# Side-chain replacements in a minibinder against type III pantothenate kinase

The binder covers one face of a helix in the type III pantothenate kinase from Methylococcales, together with the loop and strand that follow it. Valine, leucine and phenylalanine side chains lie among polar and acidic residues on this surface, with arginines around its edges.

Target sequence: MNLLIDMGNTRLKWAIESNLDIVPGKPIDNAKINRSALIQLWRDMASPNQLAISCVGTSQLFDLVVVTVNEIWPRITVIRVLSKAQGFGVINAYREPEKLGVDRWLSLIAGYDRYRKALCIVGCGTAITLDRVDASGRHLGGLISPGLRLMKEALALNTENLGLNEIPYPFGLATFTDAAIYNGVLSAACGFIEHALKSQPDAPQLLLTGGDAETISAHLSMPAIIDPDLVFRGLSLTLRKQS

The minibinder has 66 residues and meets the target through its second and third helices and the loop between them.

Starting sequence: GYKERMRSYIRGTEAALRRAEARGADDDMLELTEAALYLLKRWYNAPEDIEPNPDLVDFIERVINY

Modelled complex:
């Protein structure tokens, strides 16, 4: 049994893996992470043999997680996963491979490992990330834009926090500001993806992940595969080669 | 060997904890430092040698040198 942790800019996501079956746990907002919360979350679980963990950004939270995990399970092996120049049939396009966000790297290797063809992989989280891999496994680079919430927050002038579960407005041109912002942000996200796919000669398969994947996919003019566990599959893949 | 290294980490972490307490360091940092010290002692006294995770060693070394 393995523990998989994807530490993003906003949330800690985690899953249990047994026999390649991935069972996601409930994500934790970074603002709510502390030692006692993590102990309460995990102390009643069966002891994992290994932890694969990835972290985007600087992390006092990473230290907190590592110290706390070792406190709960003193014999656990912790493997920090980093972006590599190549691996699992993928060659990283970044001039400095370690600068590619590790969540993007994990999605590339997991996507290519599963589909073995040209892909356009879109992470729909705090940021929207788009990465192209060709049929031979060469990463062709990628694009980053703000995610739906960040784009809305950039335009909002009020002091109220908006919930993540707002009911969508009818899509299209709007006659009041809240709907104009919501639909405009969604149009920008879809346009970003569709523009990147325009003129792609290898007709890549569109693959979406992240919390906003369903919302964005519903408004794209082309079909997409949604894999909410894509980063966890990447973490799992790295463990199978390191045991 | 590894027992000497663990003893060195234990003593360095104890000293770092005393320095942090003396300067009124943040409660979260004190708590993590104490947890790390407890882990080091458990490994030192274990019936078999358990190599600490490299990321935990990195945290300990940053604390010792702070």
């Amino acid at each position: 049994m393995n523990l998989l942790i994807d530490m993003g800019n906003t949330r800690l996501k985690w899953a249990i893996e047994s026999n390649l079956d991935i069972v996601p746990g409930k994500p934790i907002d970074n603002a709510k992470i502390n030692r006692s919360a993590l102990i309460q979350l995990w102390r009643d679980m069966a002891s994992p043999n290994q932890l694969a963990i990835s972290c985007v950004g600087t992390s006092q939270l990473f230290d907190l997680v590592v110290v706390t995990v070792n406190e709960i399970w003193p014999r656990i092996t912790v493997i920090r996963v980093l972006s590599k120049a190549q691996g699992f049939g993928v060659i990283n396009a970044y001039r400095e491979p370690e600068k590619l966000g590790v969540d993007r790297w994990l999605s590339l290797i997991a996507g290519y490992d599963r589909y073995r063809k040209a892909l356009c992989i879109v992470g729909c989280g705090t940021a929207i990330t788009l990465d192209r891999v060709d049929a031979s496994g060469r990463h062709l680079g990628g694009l980053i834009s703000p995610g739906l919430r960040l784009m809305k927050e950039a335009l909002a002038l009020n002091t109220e926090n908006l919930g993540l579960n707002e009911i969508p407005y009818p899509f299209g041109l709007a006659t009041f500001t809240d709907a104009a912002i919501y639909n405009g942000v969604l149009s920008a996200a879809c346009g970003f993806i569709e523009h990147a796919l325009k003129s792609q000669p290898d007709a890549p398969q569109l693959l979406l992940t992240g919390g906003d994947a369903e919302t964005i996919s519903a408004h794209l003019s082309m079909p997409a595969i949604i894999d909410p566990d894509l980063v966890f599959r990447g973490l799992s893949l790295t463990l199978r080669k390191q045991s | 060997g590894y027992k000497e290294r663990m003893r060195s980490y234990i003593r360095g972490t104890e000293a770092a904890l005393r320095r942090a307490e003396a300067r009124g360091a943040d409660d979260d940092m004190l708590e993590l430092t104490e947890a790390a010290l407890y882990l080091l002692k458990r490994w030192y006294n274990a019936p078999e040698d358990i190599e600490p995770n490299p990321d935990l060693v990195d945290f300990i070394e940053r604390v010792i040198n702070y």

All structures and binding effects described here are computed from modelled interfaces, and none is measured. Each step makes one or two replacements in the reference, meaning the best binder design so far.

## 1. D55W

Binder Asp55, in the third helix, rests against target Phe62, Val66 and Arg80. Swapping in tryptophan gives a weaker predicted binder, and the reference stands. The variant has no reliable placement, so its contacts are unknown, but the indole may be too large for this site.

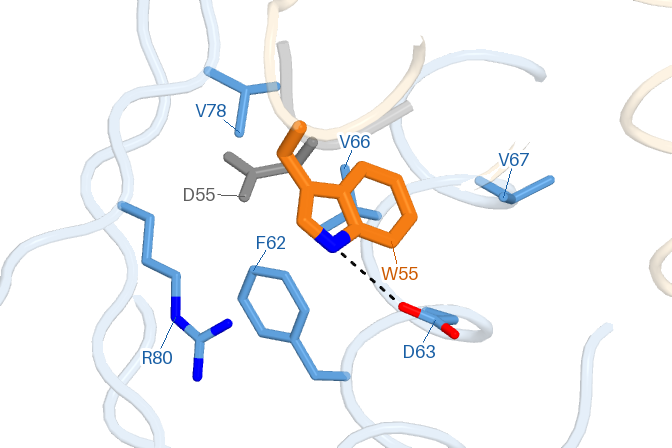
D55W beside target Phe62, Val66 and Arg80, with the old side chain gray, the new one orange and target residues blue. In every panel, a dashed line is a polar contact in that particular model; only those that persist from model to model count as bonds in the text.

## 2. E48N and R62M

Binder Glu48, in the loop, forms a salt bridge with target Arg75, while binder Arg62, in the third helix, forms one with target Asp63. Predicted binding strength for the variant is far lower than for the reference. No dependable pose emerges. Neutral side chains cannot keep either bridge, a plausible cause, although the two losses cannot be weighed separately.

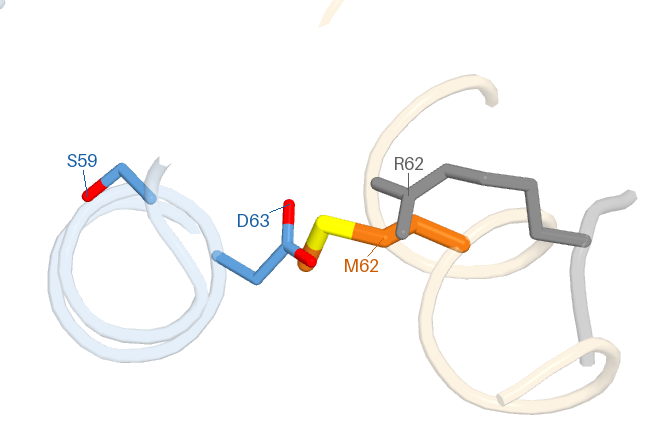
R62M, laid onto the earlier design's pose, near target Ser59 and Asp63.

## 3. D55V

Valine replaces binder Asp55 beside target Phe62, Val66 and Arg80. Against the reference, the variant is predicted to bind more strongly, and D55V is carried forward. Val55 packs against target Phe62, Val66 and Val78. Elsewhere, binder Asp49 gains a backbone hydrogen bond to target Arg75, and binder Glu31 loses its salt bridge to target Arg35. A compact nonpolar group probably suits this hydrophobic patch better than a carboxylate or a bulky indole.

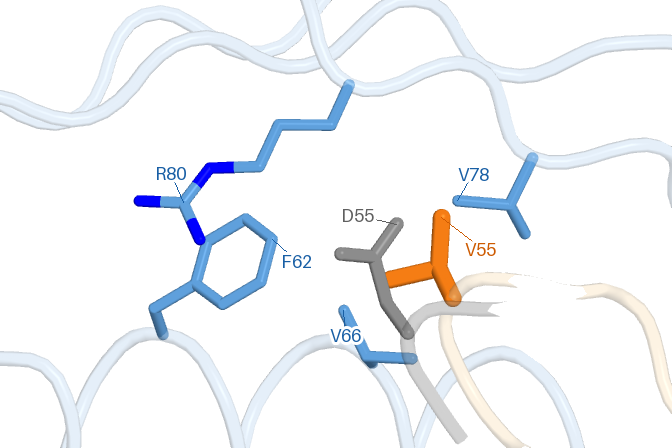
D55V with target Phe62, Val66, Val78 and Arg80.

## 4. L32K and N53L

Binder Leu32, in the second helix, lies against target Asp63 and Leu64. Asn53, in the binder's loop, hydrogen-bonds to target Asn70 and touches Val78. With both replacements in place, modelled binding is far weaker than for the reference. The pose is uncertain, but burying a lysine charge, removing the amide's hydrogen bond, or both could be responsible.

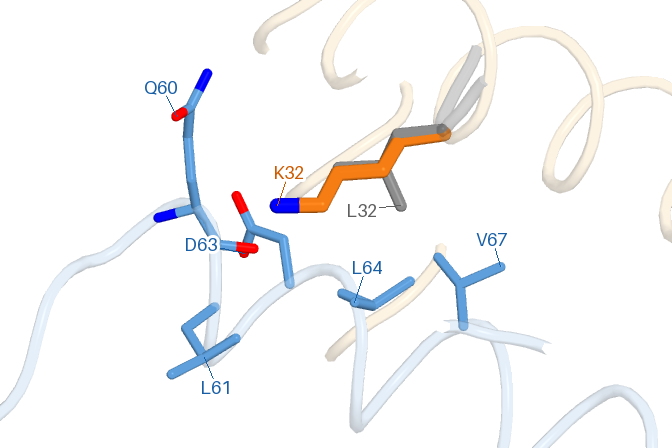
L32K, laid onto the earlier design's pose, near target Asp63, Leu64 and Val67.

## 5. M29Q and I50V

Binder Met29, in the second helix, grazes target Gln60, and Ile50 in the binder's loop rests on target Pro74. In the prediction, this pair seems to hurt binding. Gln29 has no steady partner, and Val50 only brushes target Arg75. Binder Trp43 and Asp49 also lose contacts, although binder Glu31 regains its salt bridge. The shorter valine may loosen the loop, but its effect is not isolated.

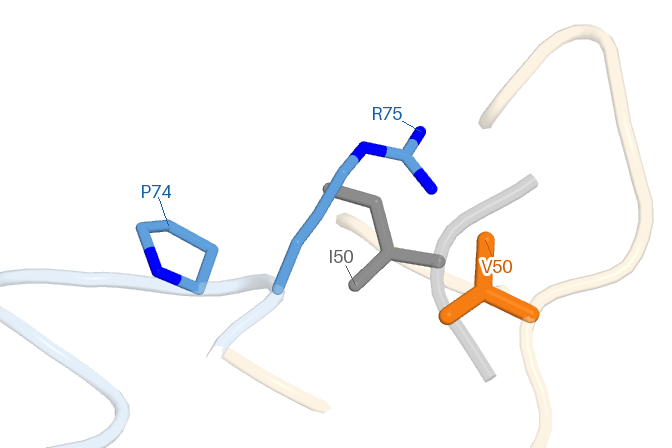
I50V beside target Pro74 and Arg75.

## 6. L32Y

Binder Leu32, which contacts target Asp63 and Leu64, now changes alone. Swapping in tyrosine leaves a far weaker predicted binder, with no trustworthy pose. The space against the target helix probably accommodates leucine better than a long aromatic ring with a polar tip.

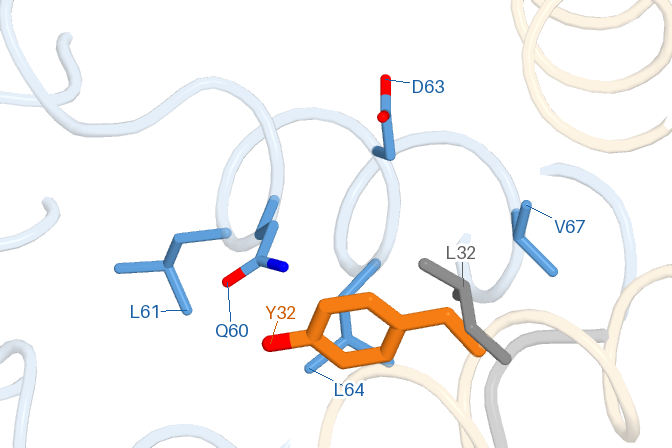
L32Y among target Gln60, Asp63, Leu64 and Val67.

## 7. L56A

Binder Leu56, in the third helix, sits against target Asn70. Computed binding strength for the alanine variant is far below that of the reference. Ala56 scarcely reaches target Val66 and Asn70. The binder's second helix gains contacts with target Val67 and Glu71, while its Leu39 and Trp43 each lose some packing. A methyl group likely leaves a gap that this rearrangement cannot offset.

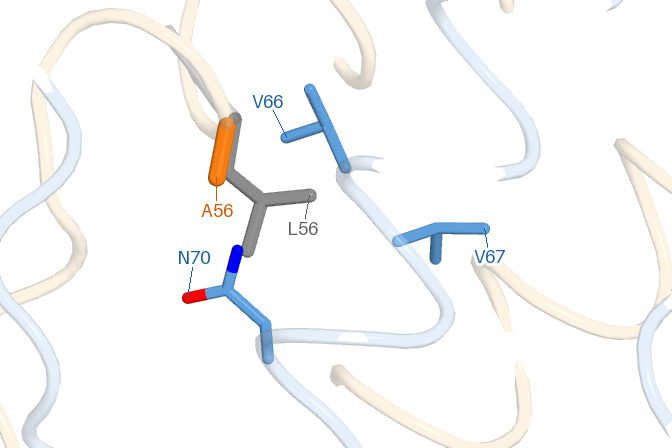
L56A facing target Val66, Val67 and Asn70.

## 8. M29N and L39Y

In the binder's second helix, Met29 lightly touches target Gln60, and Leu39 lies across target Asn70 and Glu71. Compared with the reference, the variant is expected to bind far more weakly. It cannot be placed reliably. Tyrosine may crowd the target helix, and asparagine, a poor helix former, may unsettle the binder's own.

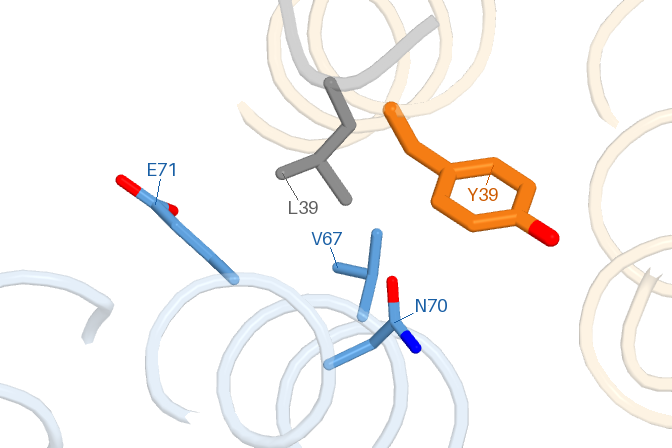
L39Y with target Val67, Asn70 and Glu71.

## 9. D28L and A36L

Also in the binder's second helix, Asp28 has no steady target contact, and Ala36 just reaches target Val67. With both leucines in place, predicted binding is far stronger, and the variant becomes the reference. Leu28 packs against target Gln60 and Leu61, and Leu36 against target Val67. Binder Glu31 gains a hydrogen bond to the backbone of target Arg35, and binder Tyr38 meets target Glu71. The leucines appear to extend the buried nonpolar surface, though neither can be credited alone.

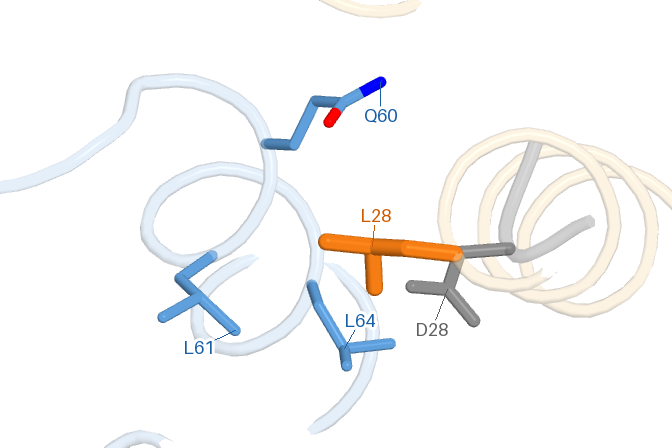
D28L near target Gln60, Leu61 and Leu64.

## 10. M29K and E31D

Binder Met29 skims target Gln60, while binder Glu31 hydrogen-bonds to the backbone of target Arg35. These replacements seem to hurt modelled binding severely. No pose is secure, but aspartate may be too short for the hydrogen bond, and lysine may bring an unwelcome charge to the interface edge.

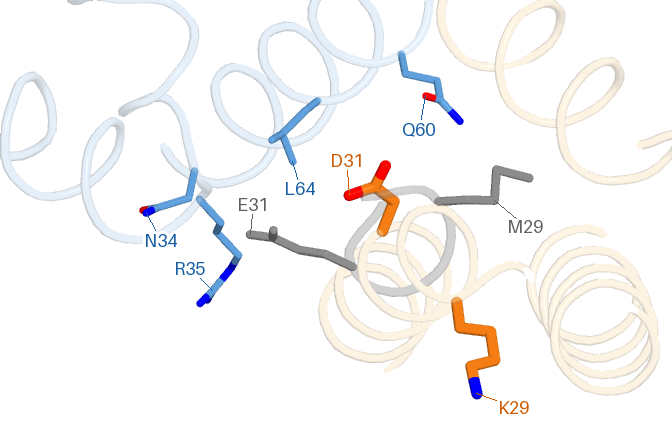
M29K and E31D, laid onto the earlier design's pose, with target Asn34, Arg35, Gln60 and Leu64.

## 11. E31D and R62M

Binder Glu31 bonds to the backbone of target Arg35, and binder Arg62 pairs with target Asp63. Swapping in aspartate and methionine produces a far weaker predicted binder. Asp31 makes no steady contact, Met62 only grazes target Asp63, and binder Leu36 leaves target Val67. Lost reach and lost charge would fit this result as well as steps 2 and 10, but neither replacement is tested alone.

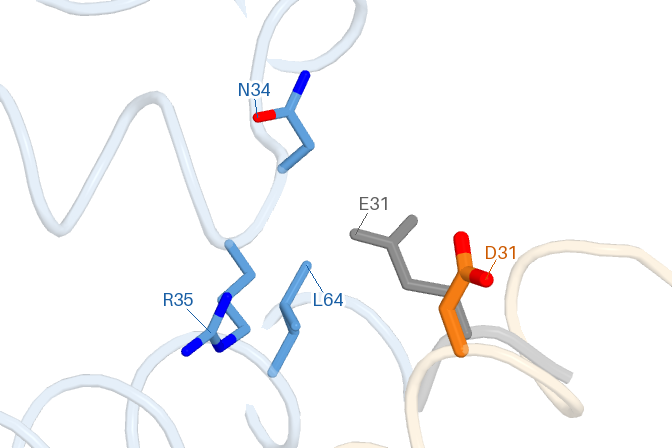
E31D beside target Asn34, Arg35 and Leu64.

## 12. R42Q and E61Y

Arg42, in the binder's second helix, forms a salt bridge with target Glu71 in this reference, whereas Glu61, in its third, has no steady target partner. Predicted binding strength for the variant is far lower. With no reliable pose, contacts cannot explain the drop, although removal of the bridge is one candidate.

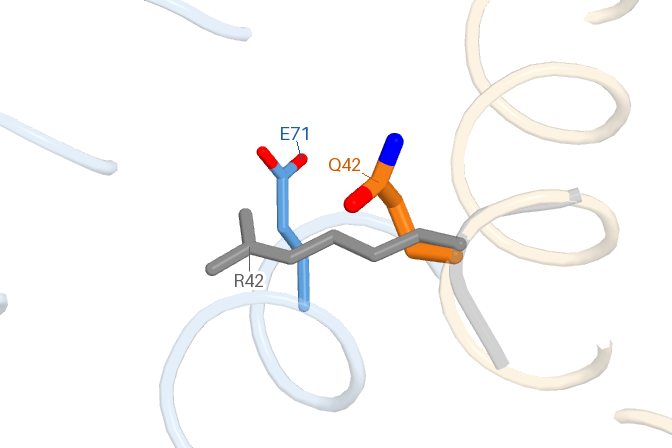
R42Q, laid onto the earlier design's pose, beside target Glu71.

## 13. D26Y and N53S

Both positions lie in binder loops: Asp26 brushes target Gln60, and Asn53 engages target Asn70 and Val78. Relative to the reference, computed binding is far weaker, and the pose is unresolved. Together with step 4, this suggests that asparagine offers a combination of reach and polarity that serine and leucine lack, though the tyrosine may also contribute.

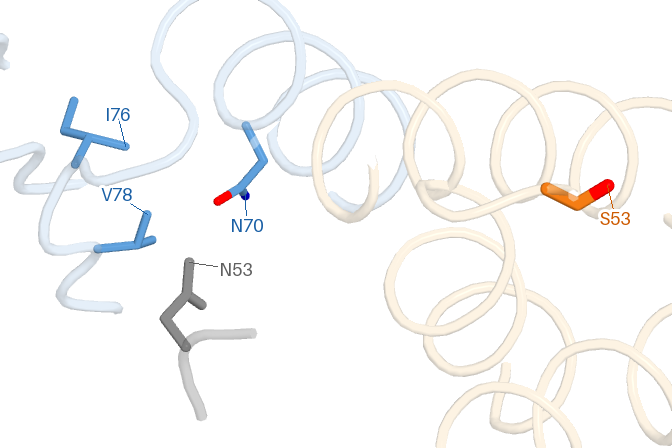
N53S, laid onto the earlier design's pose, near target Asn70, Ile76 and Val78.

## 14. W43Y and D49E

Binder Trp43, in the second helix, rests on target Asn70 and Pro74, and Asp49 in the binder's loop makes a backbone hydrogen bond to target Arg75. With both replacements in place, predicted binding is about the same, and the reference is kept. Tyr43 still packs against target Pro74 and hydrogen-bonds to its backbone and to target Asn70. Glu49 retains the backbone bond. These conservative changes apparently preserve both roles.

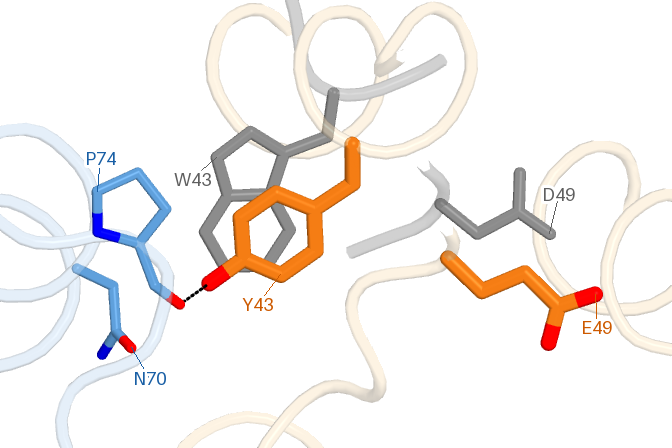
W43Y and D49E with target Asn70 and Pro74.

## 15. D26S and F59V

Binder Asp26 grazes target Gln60, and binder Phe59, in the third helix, lies on target Asp63 and Val67. This pair seems to help predicted binding greatly and is carried forward. Ser26 remains marginal, while Val59 packs against target Asp63 and Val66. Binder Met29, Glu31 and Leu56 gain packing against target Gln60, Leu64 and Val67, respectively. The smaller valine may let the helices settle closer, although removing the charge of Asp26 could also matter.

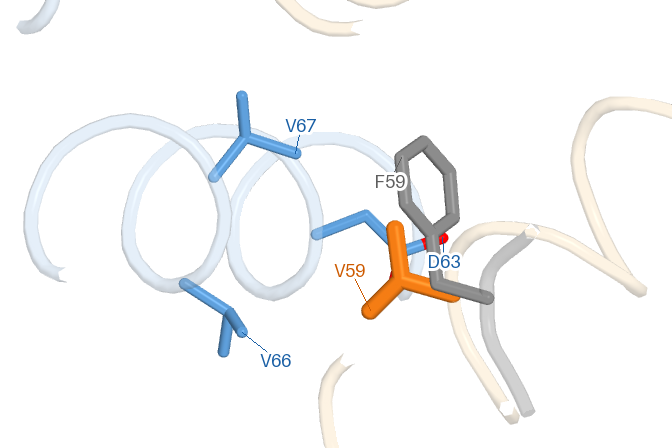
F59V facing target Asp63, Val66 and Val67.

## 16. Y38H

Binder Tyr38, in the second helix, leans on target Glu71. Swapping in histidine leaves predicted binding much like that of the reference, which is retained. His38 only skims target Arg35 and Glu71, so the tyrosine's packing probably contributes little.

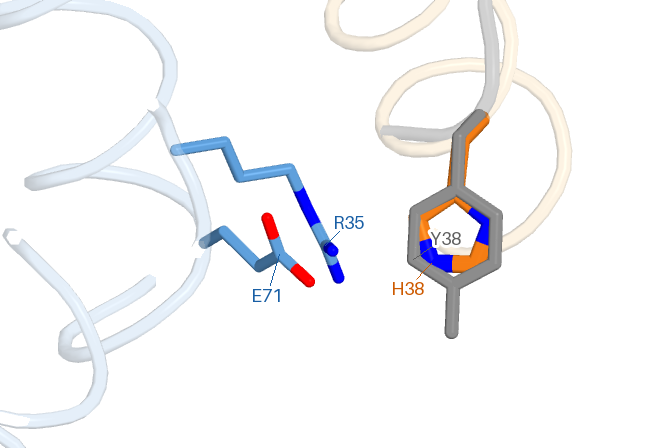
Y38H near target Arg35 and Glu71.

## 17. W43Y and D49E

The pair from step 14 recurs in the newer reference, where binder Trp43 still contacts target Asn70 and Pro74, and binder Asp49 bonds to target Arg75. Computed binding strength again seems level, and the reference stays. This time both new residues touch those partners only lightly, and binder Arg62 loses a hydrogen bond to target Ser59. The contacts do not explain why binding holds in the prediction.

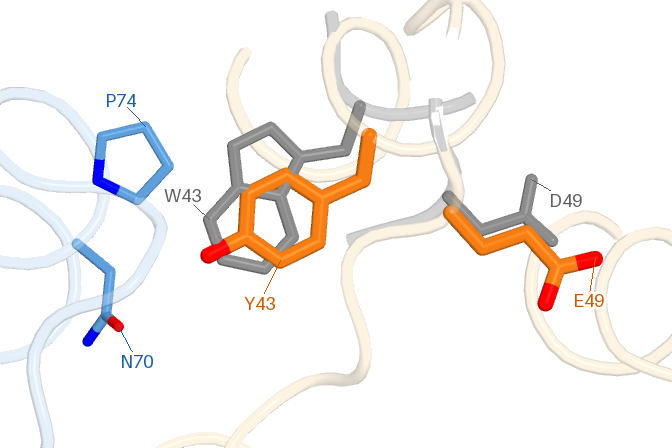
W43Y and D49E beside target Asn70 and Pro74.

## What the target favors

The best design is that of step 15, which carries D26S, D28L, A36L, D55V and F59V. It is predicted to bind far more strongly than the start, and its interface is modelled with confidence.

Final sequence: GYKERMRSYIRGTEAALRRAEARGASDLMLELTEALLYLLKRWYNAPEDIEPNPVLVDVIERVINY

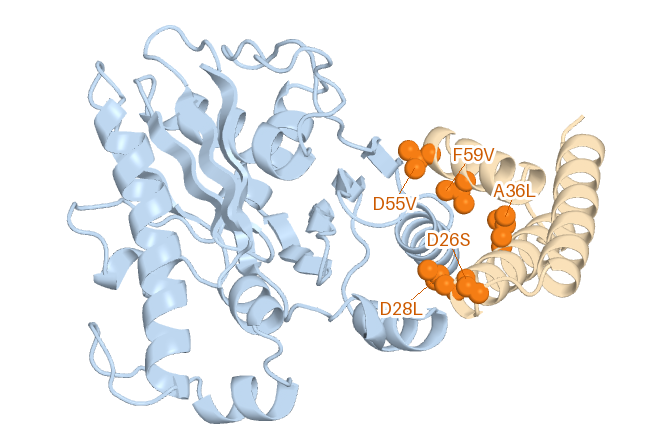
The final complex, with the target pale blue, the binder pale orange and side chains that differ from the start as orange spheres.

The predictions favor an aliphatic face along the target helix from Gln60 to Glu71, with leucines at binder positions 28, 32, 36, 39 and 56 and valines at 55 and 59. Single replacements give the clearest guidance on size: position 55 prefers valine to aspartate or tryptophan, 32 prefers leucine to tyrosine, and 56 prefers leucine to alanine.

Around this core, the predictions favor keeping binder Glu31 for the backbone of target Arg35, Asn53 for target Asn70, Glu48 for target Arg75 and Arg62 for target Asp63. This evidence comes from paired replacements, as does the case for retaining binder Met29, Arg42 and Ile50. Binder positions 38, 43 and 49 tolerate the similar side chains tried. The changes to avoid, on these predictions, are adding large aromatic rings to the core, trimming it to alanine, and shortening or neutralizing the polar side chains that anchor its rim.